# A nanobody against the putative Nudix hydrolase NudL

The nanobody covers a mixed surface on NudL, a putative Nudix hydrolase from Ectothiorhodospiraceae: a glutamate-rich helix, neighbouring strands, and loops bearing charged and nonpolar side chains. All structures and binding outcomes here are computed, not measured.

Target sequence: MTVPVQSCWVRERFAAARMPVRAAIPEDAPLHPAAVLVPLVERPEGLHLILTRRTPHLRAHAGQISFPGGRIEPHDPSSLAAALREAEEEIGLSQTSVELLGSLPEYPTGTGFRIQPWVGLVDPQAHLVPDPVEVDEIFEVPLQYVLDVTNHRPHPVSHGGRRYRLCAIPYRDYYIWGATAAILRDLYRLLADCPEAPETP

Starting nanobody: EVQLVESGGGLVQPGGSLRLSCVGSGRISIGYRFGWYRQAPGQEPEFLARIRGNGVTTYADSVKGRFTISRDLAKSTVYLQMDYLKPEDTAVYYCNAREPGPSPGAWGQGTQVTVSS

The two are predicted to dock like this:
């Protein structure tokens, strides 16, 4: 098994990390529990994030960029189990192909959910098969792109008469925003706030 | 905007069978996942079965081999065939529909199933 320097770096960051402070957004109470997997995969050029595009036929959030995930069901034994089940169902990712690194703070959505993100390293040899009814596309974003704060754009949101500045991350023809961008912002804060600086040029 | 109506509940003797129906109305896409749940008084809802748009089914261990979920897309109807019913199956049975992800769903009003000798 080969573990490139960038995988070792991320493992060290999660081992040393403090929980990042999440930007406040308004939330409806009560919130329904949901979970997502934030999948990282090692490529020759470095770590990449695996993301999905929702099919255009879905009523909610059609065509939006998201992590694999969904509502936590009563029979799920944990939020981690829910995230892994959804990843297997949506993109064919076997749970045995995922090494858990840790979690990020729960994200409350404006649509009545609280999302528990779980970060995992995916076996580079894992075979991903999208469920074409639910997932239009599986694609990757270099982690380095997300860790470069100059790629983060403000995305103003108004709720309850107050203005909030959320994050968007445009990447090629993809526009990552909403909960997905907020969770990626938390990932950036966790990794960039580590006491050890990355050893990169 | 998606509405669900369950039917087919009733009183049945142990060992008997019932077939529940859940008829959906409103804008229902192929991407909806349909499920059956049940709830006895004072208990949390129990997941029983789910069918996805691609036809894949999932069953709770407590009902696997006895219950069968199916759907008729043309009629926007989901069925739960319940065989070899036991007194422990007594509950209100609910149909649920939702899209993947953290998405809103719809619940039916429920249909009572009572298994009693």
């Amino acid at each position: 098994m080969t573990v490139p320097v960038q995988s070792c770096w991320v493992r060290e960051r999660f081992a040393a990390a403090r929980m990042p402070v999440r930007a406040a957004i308004p939330e409806d109470a009560p919130l329904h529990p949901a979970a997502v997997l934030v999948p990282l995969v090692e490529r020759p050029e470095g770590l990449h994030l695996i993301l999905t595009r929702r099919t255009p036929h879905l009523r909610a959030h059609a065509g939006q960029i998201s992590f694999p995930g969904g509502r936590i069901e009563p029979h799920d034994p944990s939020s981690l189990a829910a995230a892994l089940r959804e990843a297997e169902e949506e993109i064919g990712l076997s749970q045995t192909s995922v090494e858990l690194l840790g979690s990020l703070p729960e994200y409350p959505t404006g649509t009545g959910f609280r999302i528990q993100p779980w970060v995992g390293l995916v076996d580079p040899q894992a075979h991903l098969v999208p469920d074409p009814v639910e997932v239009d596309e599986i694609f990757e974003v270099p982690l380095q792109y997300v860790l470069d704060v100059t790629n983060h754009r403000p995305h103003p949101v108004s709720h309850g008469g107050r203005r909030y500045r959320l994050c968007a991350i445009p990447y090629r023809d993809y526009y990552i925003w909403g909960a997905t961008a907020a969770i990626l912002r938390d990932l950036y804060r966790l990794l960039a706030d580590c006491p050890e600086a990355p050893e990169t040029p | 905007e998606v509405q669900l109506v369950e039917s087919g509940g009733g009183l049945v003797q142990p060992g008997g069978s019932l077939r529940l129906s859940c008829v959906g109305s409103g804008r229902i896409s192929i991407g909806y996942r349909f499920g059956w749940y049940r709830q006895a008084p004072g208990q949390e809802p129990e997941f029983l079965a789910r069918i996805r748009g691609n036809g894949v089914t999932t069953y709770a261990d407590s009902v696997k081999g006895r219950f069968t979920i199916s759907r008729d897309l043309a009629k926007s109807t989901v069925y739960l065939q319940m065989d070899y019913l036991k007194p422990e199956d007594t509950a209100v049975y609910y149909c649920n529909a939702r899209e993947p992800g953290p998405s809103p769903g719809a619940w039916g009003q429920g249909t009572q199933v009572t298994v009693s000798s």

Numbering runs sequentially along each chain, not by an antibody scheme. Initially, binder R33, R50 and R52 face the target's acidic residues, while CDR3 reaches target L58, R59, R71 and F113. Each variant modifies the parent, the best design so far.

## 1. E99G

E99G in CDR3 is expected to reduce affinity sharply. Binder E99 rests against target L58 and R59 and hydrogen-bonds to the backbone of R59 and A60. The variant has no reliable pose, plausibly because glycine removes this anchor and loosens the loop.

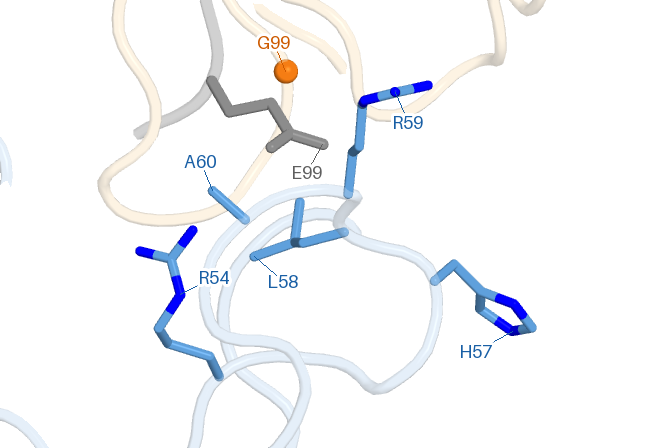
E99G overlaid on the parent's pose near target L58, R59 and A60, with the old side chain gray, the new orange and target residues blue. In every panel, a dashed line is a polar contact in that particular model; only those that persist from model to model count as bonds in the text.

## 2. R98P and E99G

Pairing R98P with E99G is also expected to reduce affinity greatly. Proline cannot supply the salt bridge from binder R98 to target E73, and no dependable pose emerges. E99G is damaging alone, so proline's share is unknown.

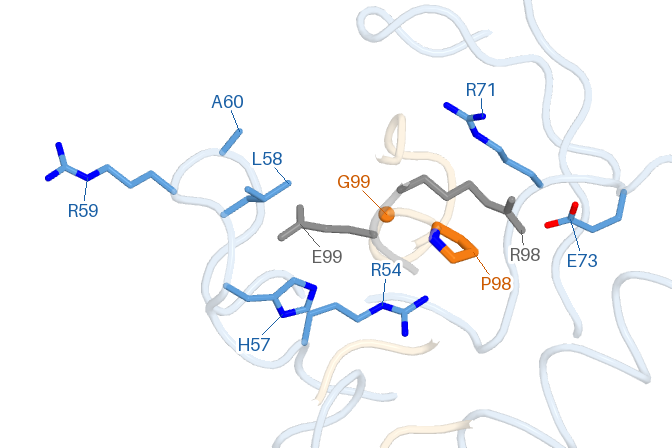
R98P and E99G near target L58, R59, R71 and E73.

## 3. G31S and R50D

A large drop in affinity is predicted for G31S in CDR1 with R50D in CDR2. Binder R50 forms salt bridges with target E73 and E89, which aspartate would probably repel. The pose is uncertain, and serine's effect cannot be separated.

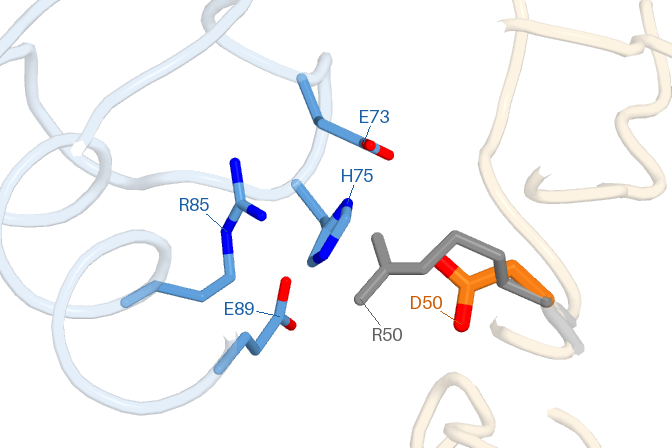
R50D overlaid on the parent's pose near target E73 and E89.

## 4. G105E

G105E in CDR3 is expected to enhance affinity. Glycine only grazes target R71, whereas glutamate lies against it and forms a salt bridge. That pairing apparently outweighs a lost hydrogen bond between binder Y37 and target E73. This variant becomes the parent.

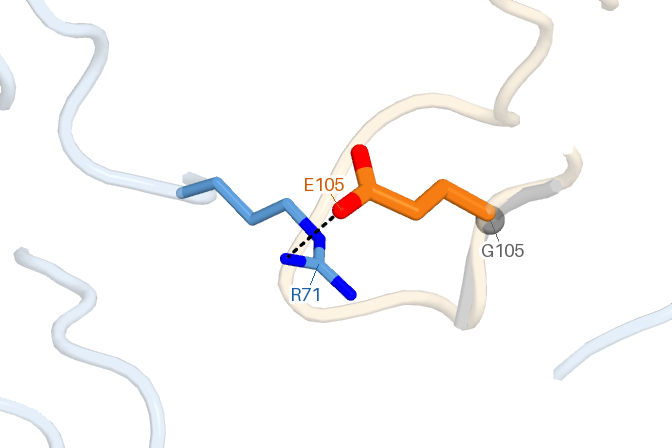
G105E beside target R71.

## 5. T58Y

With T58Y in CDR2, affinity is expected to fall. Threonine has no lasting contact, while tyrosine touches target H75, R85 and E89, hydrogen-bonding to the last. However, the E89 salt bridge passes from binder R50 to R52, and binder Y37 leaves target P74. The ring may disturb its neighbours.

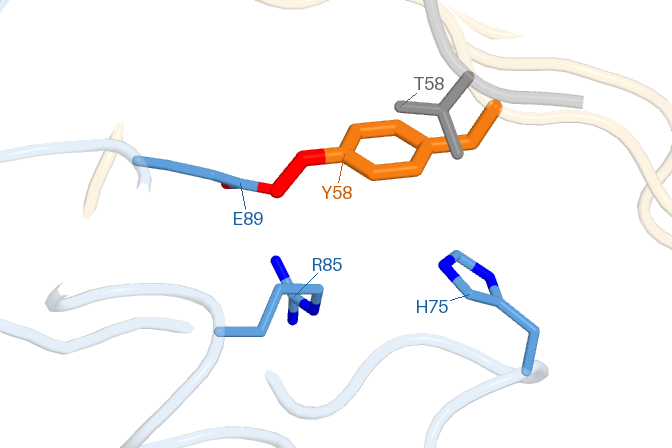
T58Y with target H75, R85 and E89.

## 6. R33Y, G101R and P102I

Together, R33Y, G101R and P102I are expected to reduce affinity substantially. In CDR1, tyrosine keeps contact with target E134 but gives up arginine's salt bridges to E86, E89, E90 and E134. In CDR3, the new arginine pairs with target E90 but sits near the positive R54, and isoleucine extends the packing around target F113. Lost charge pairing is a plausible, unisolated cause.

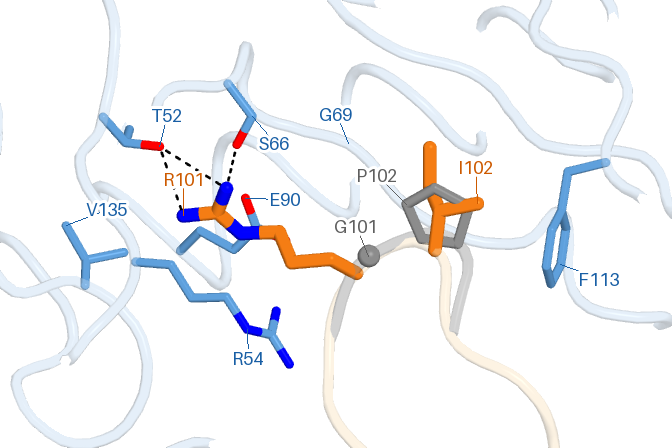
G101R and P102I near target R54, E90 and F113.

## 7. Y32N, G101A and E105D

Predicted affinity falls steeply with Y32N, G101A and E105D, and the pose is unresolved. Binder Y32 normally leans on target R59, and G101 lies near target G69 and G70, where room may be scarce. Aspartate also shortens the binder's reach toward target R71. Any of these could matter.

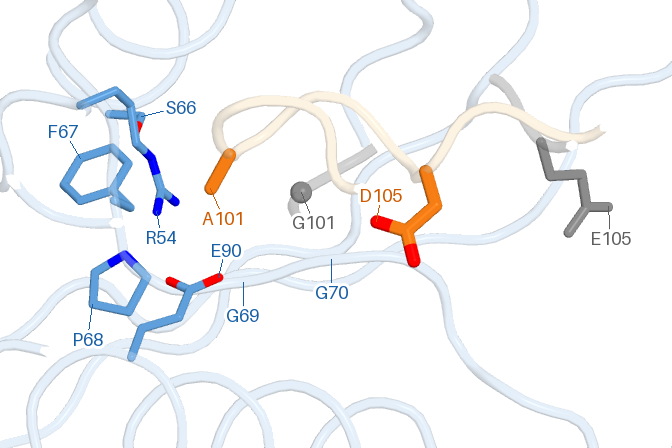
G101A and E105D, with target R54, G69, G70 and E90 drawn.

## 8. S29N and T58Y

S29N with T58Y is expected to reduce affinity. In CDR1, asparagine merely brushes the target's H57–R59 loop, much as serine does, and tyrosine finds no stable partner. The contacts do not explain the loss, though it resembles that of T58Y alone.

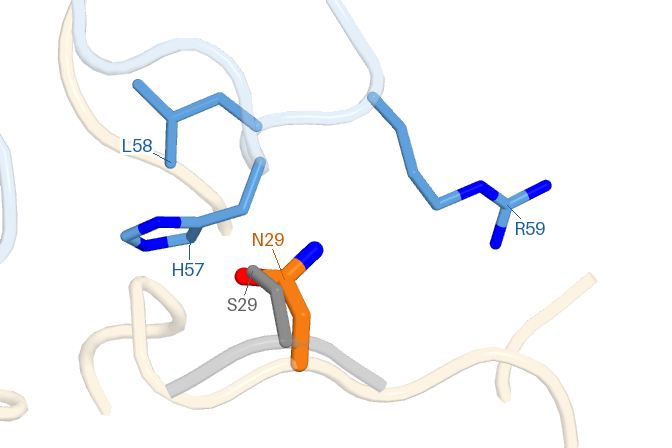
S29N near target H57, L58 and R59.

## 9. S29N, Y32I and R98K

Much weaker binding is predicted for S29N, Y32I and R98K, with no trustworthy pose. Isoleucine removes the binder's ring from target R59. Lysine keeps its charge but lacks the broad, flat group that binder R98 presents to target R71 and E73. Neither effect is isolated.

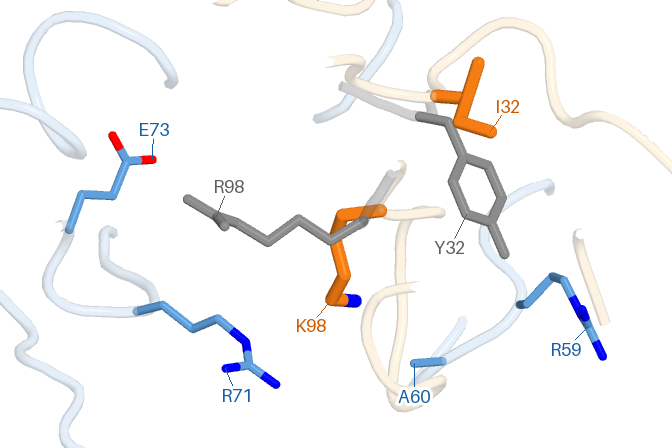
Y32I and R98K overlaid on the parent's pose near target R59, R71 and E73.

## 10. S29N and G31A

S29N with G31A is expected to enhance affinity. Both CDR1 positions previously make only glancing contact. Now asparagine hydrogen-bonds to the backbone of target H57, and alanine's methyl meets target V133. In CDR3, a backbone hydrogen bond from P100 to target R54 gives way to one from P102 to target H61. Small additions seem to suit this edge, and the pair enters the parent together.

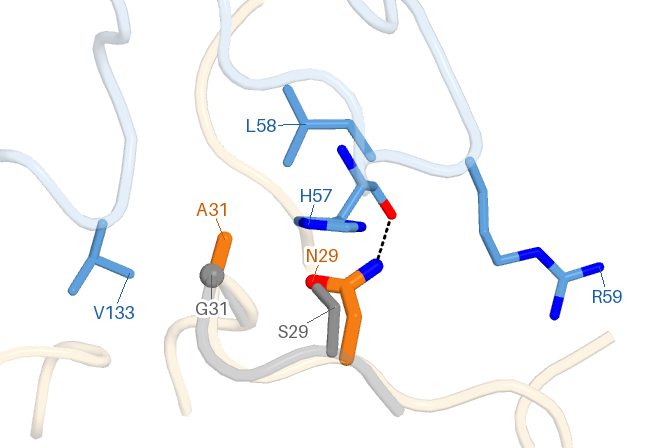
S29N and G31A with target H57, L58 and V133.

## 11. G53L, S103P and P104S

The combination of G53L, S103P and P104S is expected to reduce affinity markedly. Binder S103 makes a backbone hydrogen bond to target R71, and moving the proline could reshape that turn. Leucine also adds bulk to CDR2 near target V133. Without a credible pose, both explanations are tentative.

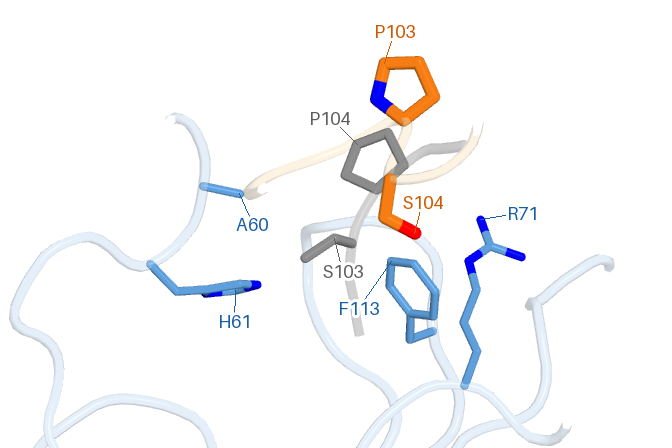
S103P and P104S overlaid on the parent's pose near target R71 and F113.

## 12. R33K, R50K and S103Q

A large loss of affinity is expected from R33K, R50K and S103Q. The lysines retain most salt bridges, but position 33 loses target E90. Glutamine gains a hydrogen bond to target H61, while binder P102 loses its own and binder A31 leaves target V133. Charge alone may not replace arginine's reach, although glutamine could also be responsible.

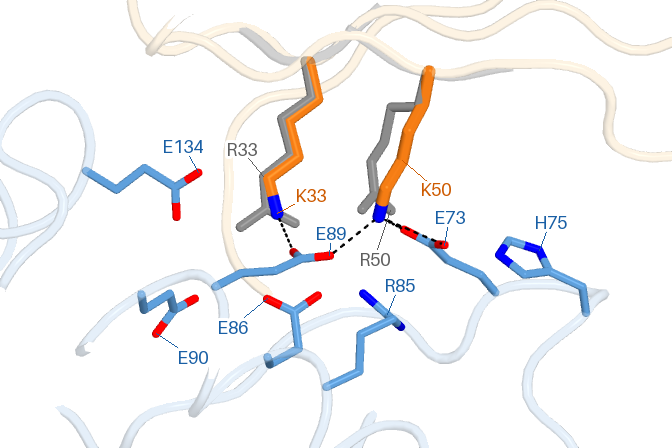
R33K and R50K among target E73, E86, E89, E90 and E134.

## 13. R52N and T58Y

R52N with T58Y is expected to leave affinity about unchanged. In CDR2, asparagine trades salt bridges with target E89, D131 and E134 for a hydrogen bond to E89, against which tyrosine now packs. The new contacts may offset the lost ones. The parent stays.

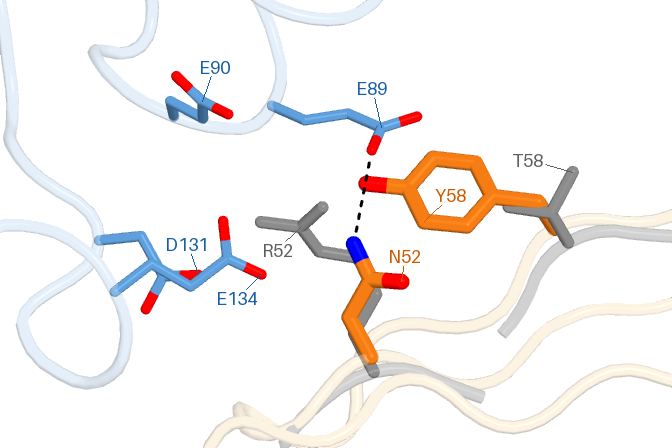
R52N and T58Y near target E89, D131 and E134.

## 14. T58Y

On this parent, T58Y alone is expected to reduce affinity severely. Tyrosine only skims target H75, and binder R98 stops packing against target E73, as also happens in variant 13. The comparison suggests that the ring is better accommodated once binder R52 is shortened.

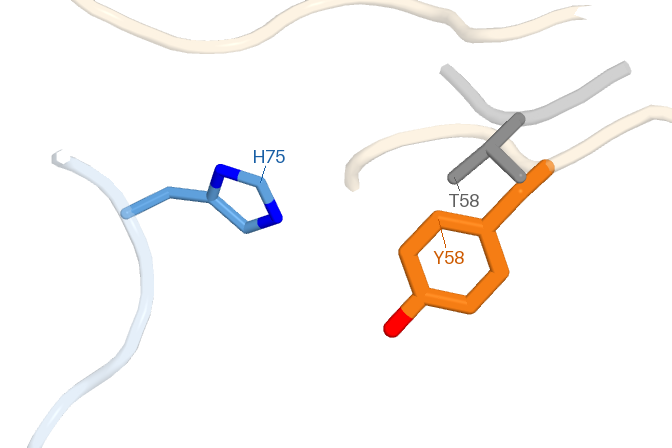
T58Y near target H75.

## 15. R52N, V56K and T58Y

R52N, V56K and T58Y together are expected to enhance affinity. Asparagine and tyrosine engage target E89 as in variant 13, so the difference lies with V56K. Neither valine nor lysine holds a steady target contact, leaving the gain unexplained, though longer-range attraction to the acidic surface is possible. All three swaps carry forward.

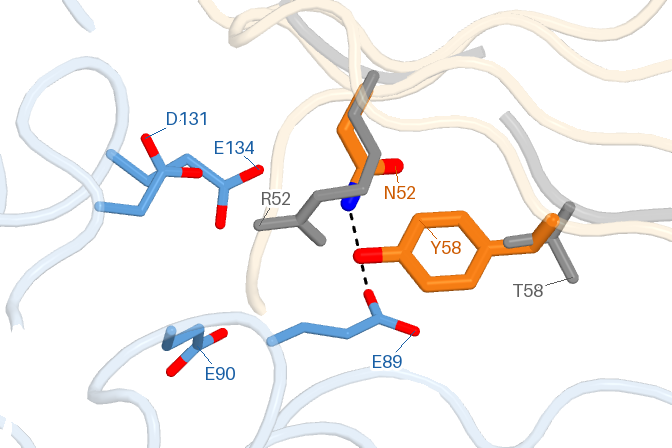
R52N and T58Y with target E89, E90, D131 and E134.

## 16. P102L

Little change in affinity is predicted for P102L. Leucine keeps proline's packing on target F113 and its backbone hydrogen bond to H61, and also reaches target A34, G70 and I115. The extra nonpolar contact may be offset by lost loop rigidity. Proline is retained.

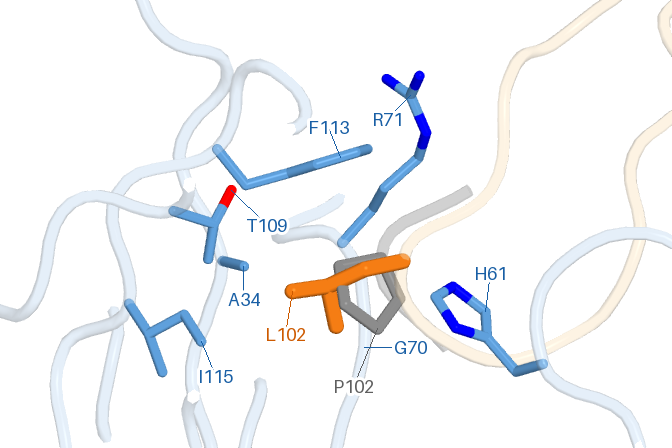
P102L with target A34, G70, F113 and I115.

## 17. N29Q, A31H and R50Q

N29Q, A31H and R50Q are expected to reduce affinity considerably. Position 29 loses its light touch on the target, while histidine settles against target L58. Binder Q50 replaces two salt bridges with hydrogen bonds to target E73 and H75. Binder R33 trades target E90 for E73, and binder N54 releases target D131. This rearranged charge network may account for the loss.

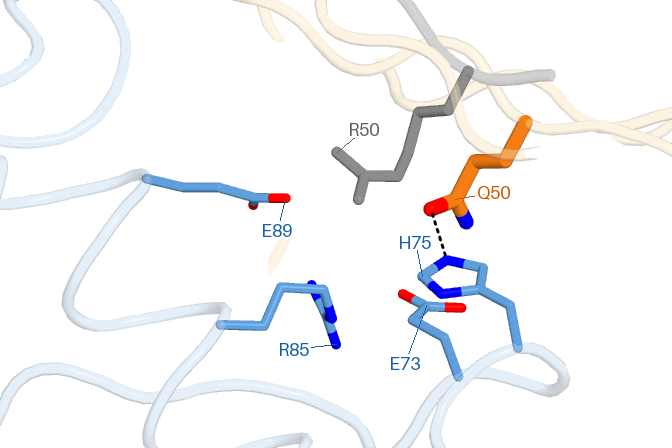
R50Q near target E73, H75 and E89.

## 18. R27L, A31Q and P104Y

Affinity is expected to drop sharply with R27L, A31Q and P104Y. In CDR1, leucine loses the packing and backbone hydrogen bond that binder R27 makes with target R59 despite their like charges. Glutamine adds hydrogen bonds to target T55 and V133, and tyrosine reaches target R59. These gains apparently fail to compensate, but no single swap can be blamed.

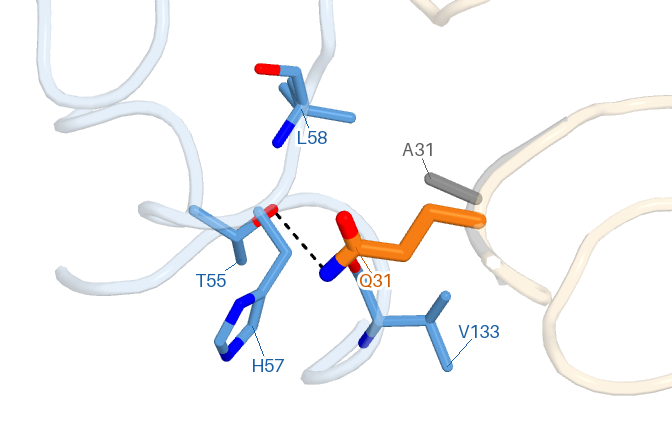
A31Q among target T55, L58 and V133.

## What the predictions favor

The best design is variant 15, carrying S29N, G31A, R52N, V56K, T58Y and G105E. It has a confidently modelled interface and is expected to bind far more strongly than the starting nanobody.

Final sequence: EVQLVESGGGLVQPGGSLRLSCVGSGRINIAYRFGWYRQAPGQEPEFLARINGNGKTYYADSVKGRFTISRDLAKSTVYLQMDYLKPEDTAVYYCNAREPGPSPEAWGQGTQVTVSS

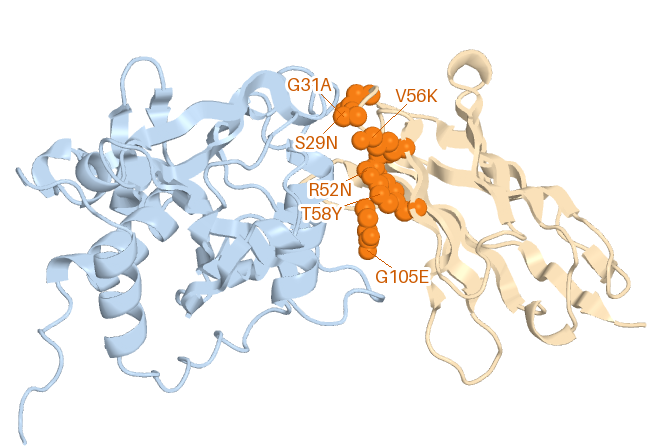
The final complex, with the target pale blue, the binder pale orange and side chains that differ from the start as orange spheres.

The predictions favor arginines at binder positions 33 and 50, facing target E73, E86, E89, E90 and E134. In CDR3, they favor R98 against target E73, glutamate at 99 on the target's L58–A60 loop, and glutamate at 105 opposite target R71. Single swaps support the two glutamates, whereas the arginines are tested only in combinations.

Binder position 102 accepts proline or leucine against target F113. In CDR1, N29 and A31 are favored as a pair, although their contacts fade in the final model. In CDR2, Y58 is favored with N52 and K56.

Avoid glycine at binder position 99 and tyrosine at 58 while R52 remains. Be wary of replacing the arginines at 33, 50 and 98, even with lysine, or of disturbing G101 and the S103–P104 turn. On this surface, added contacts often bring no predicted gain when existing ones are displaced.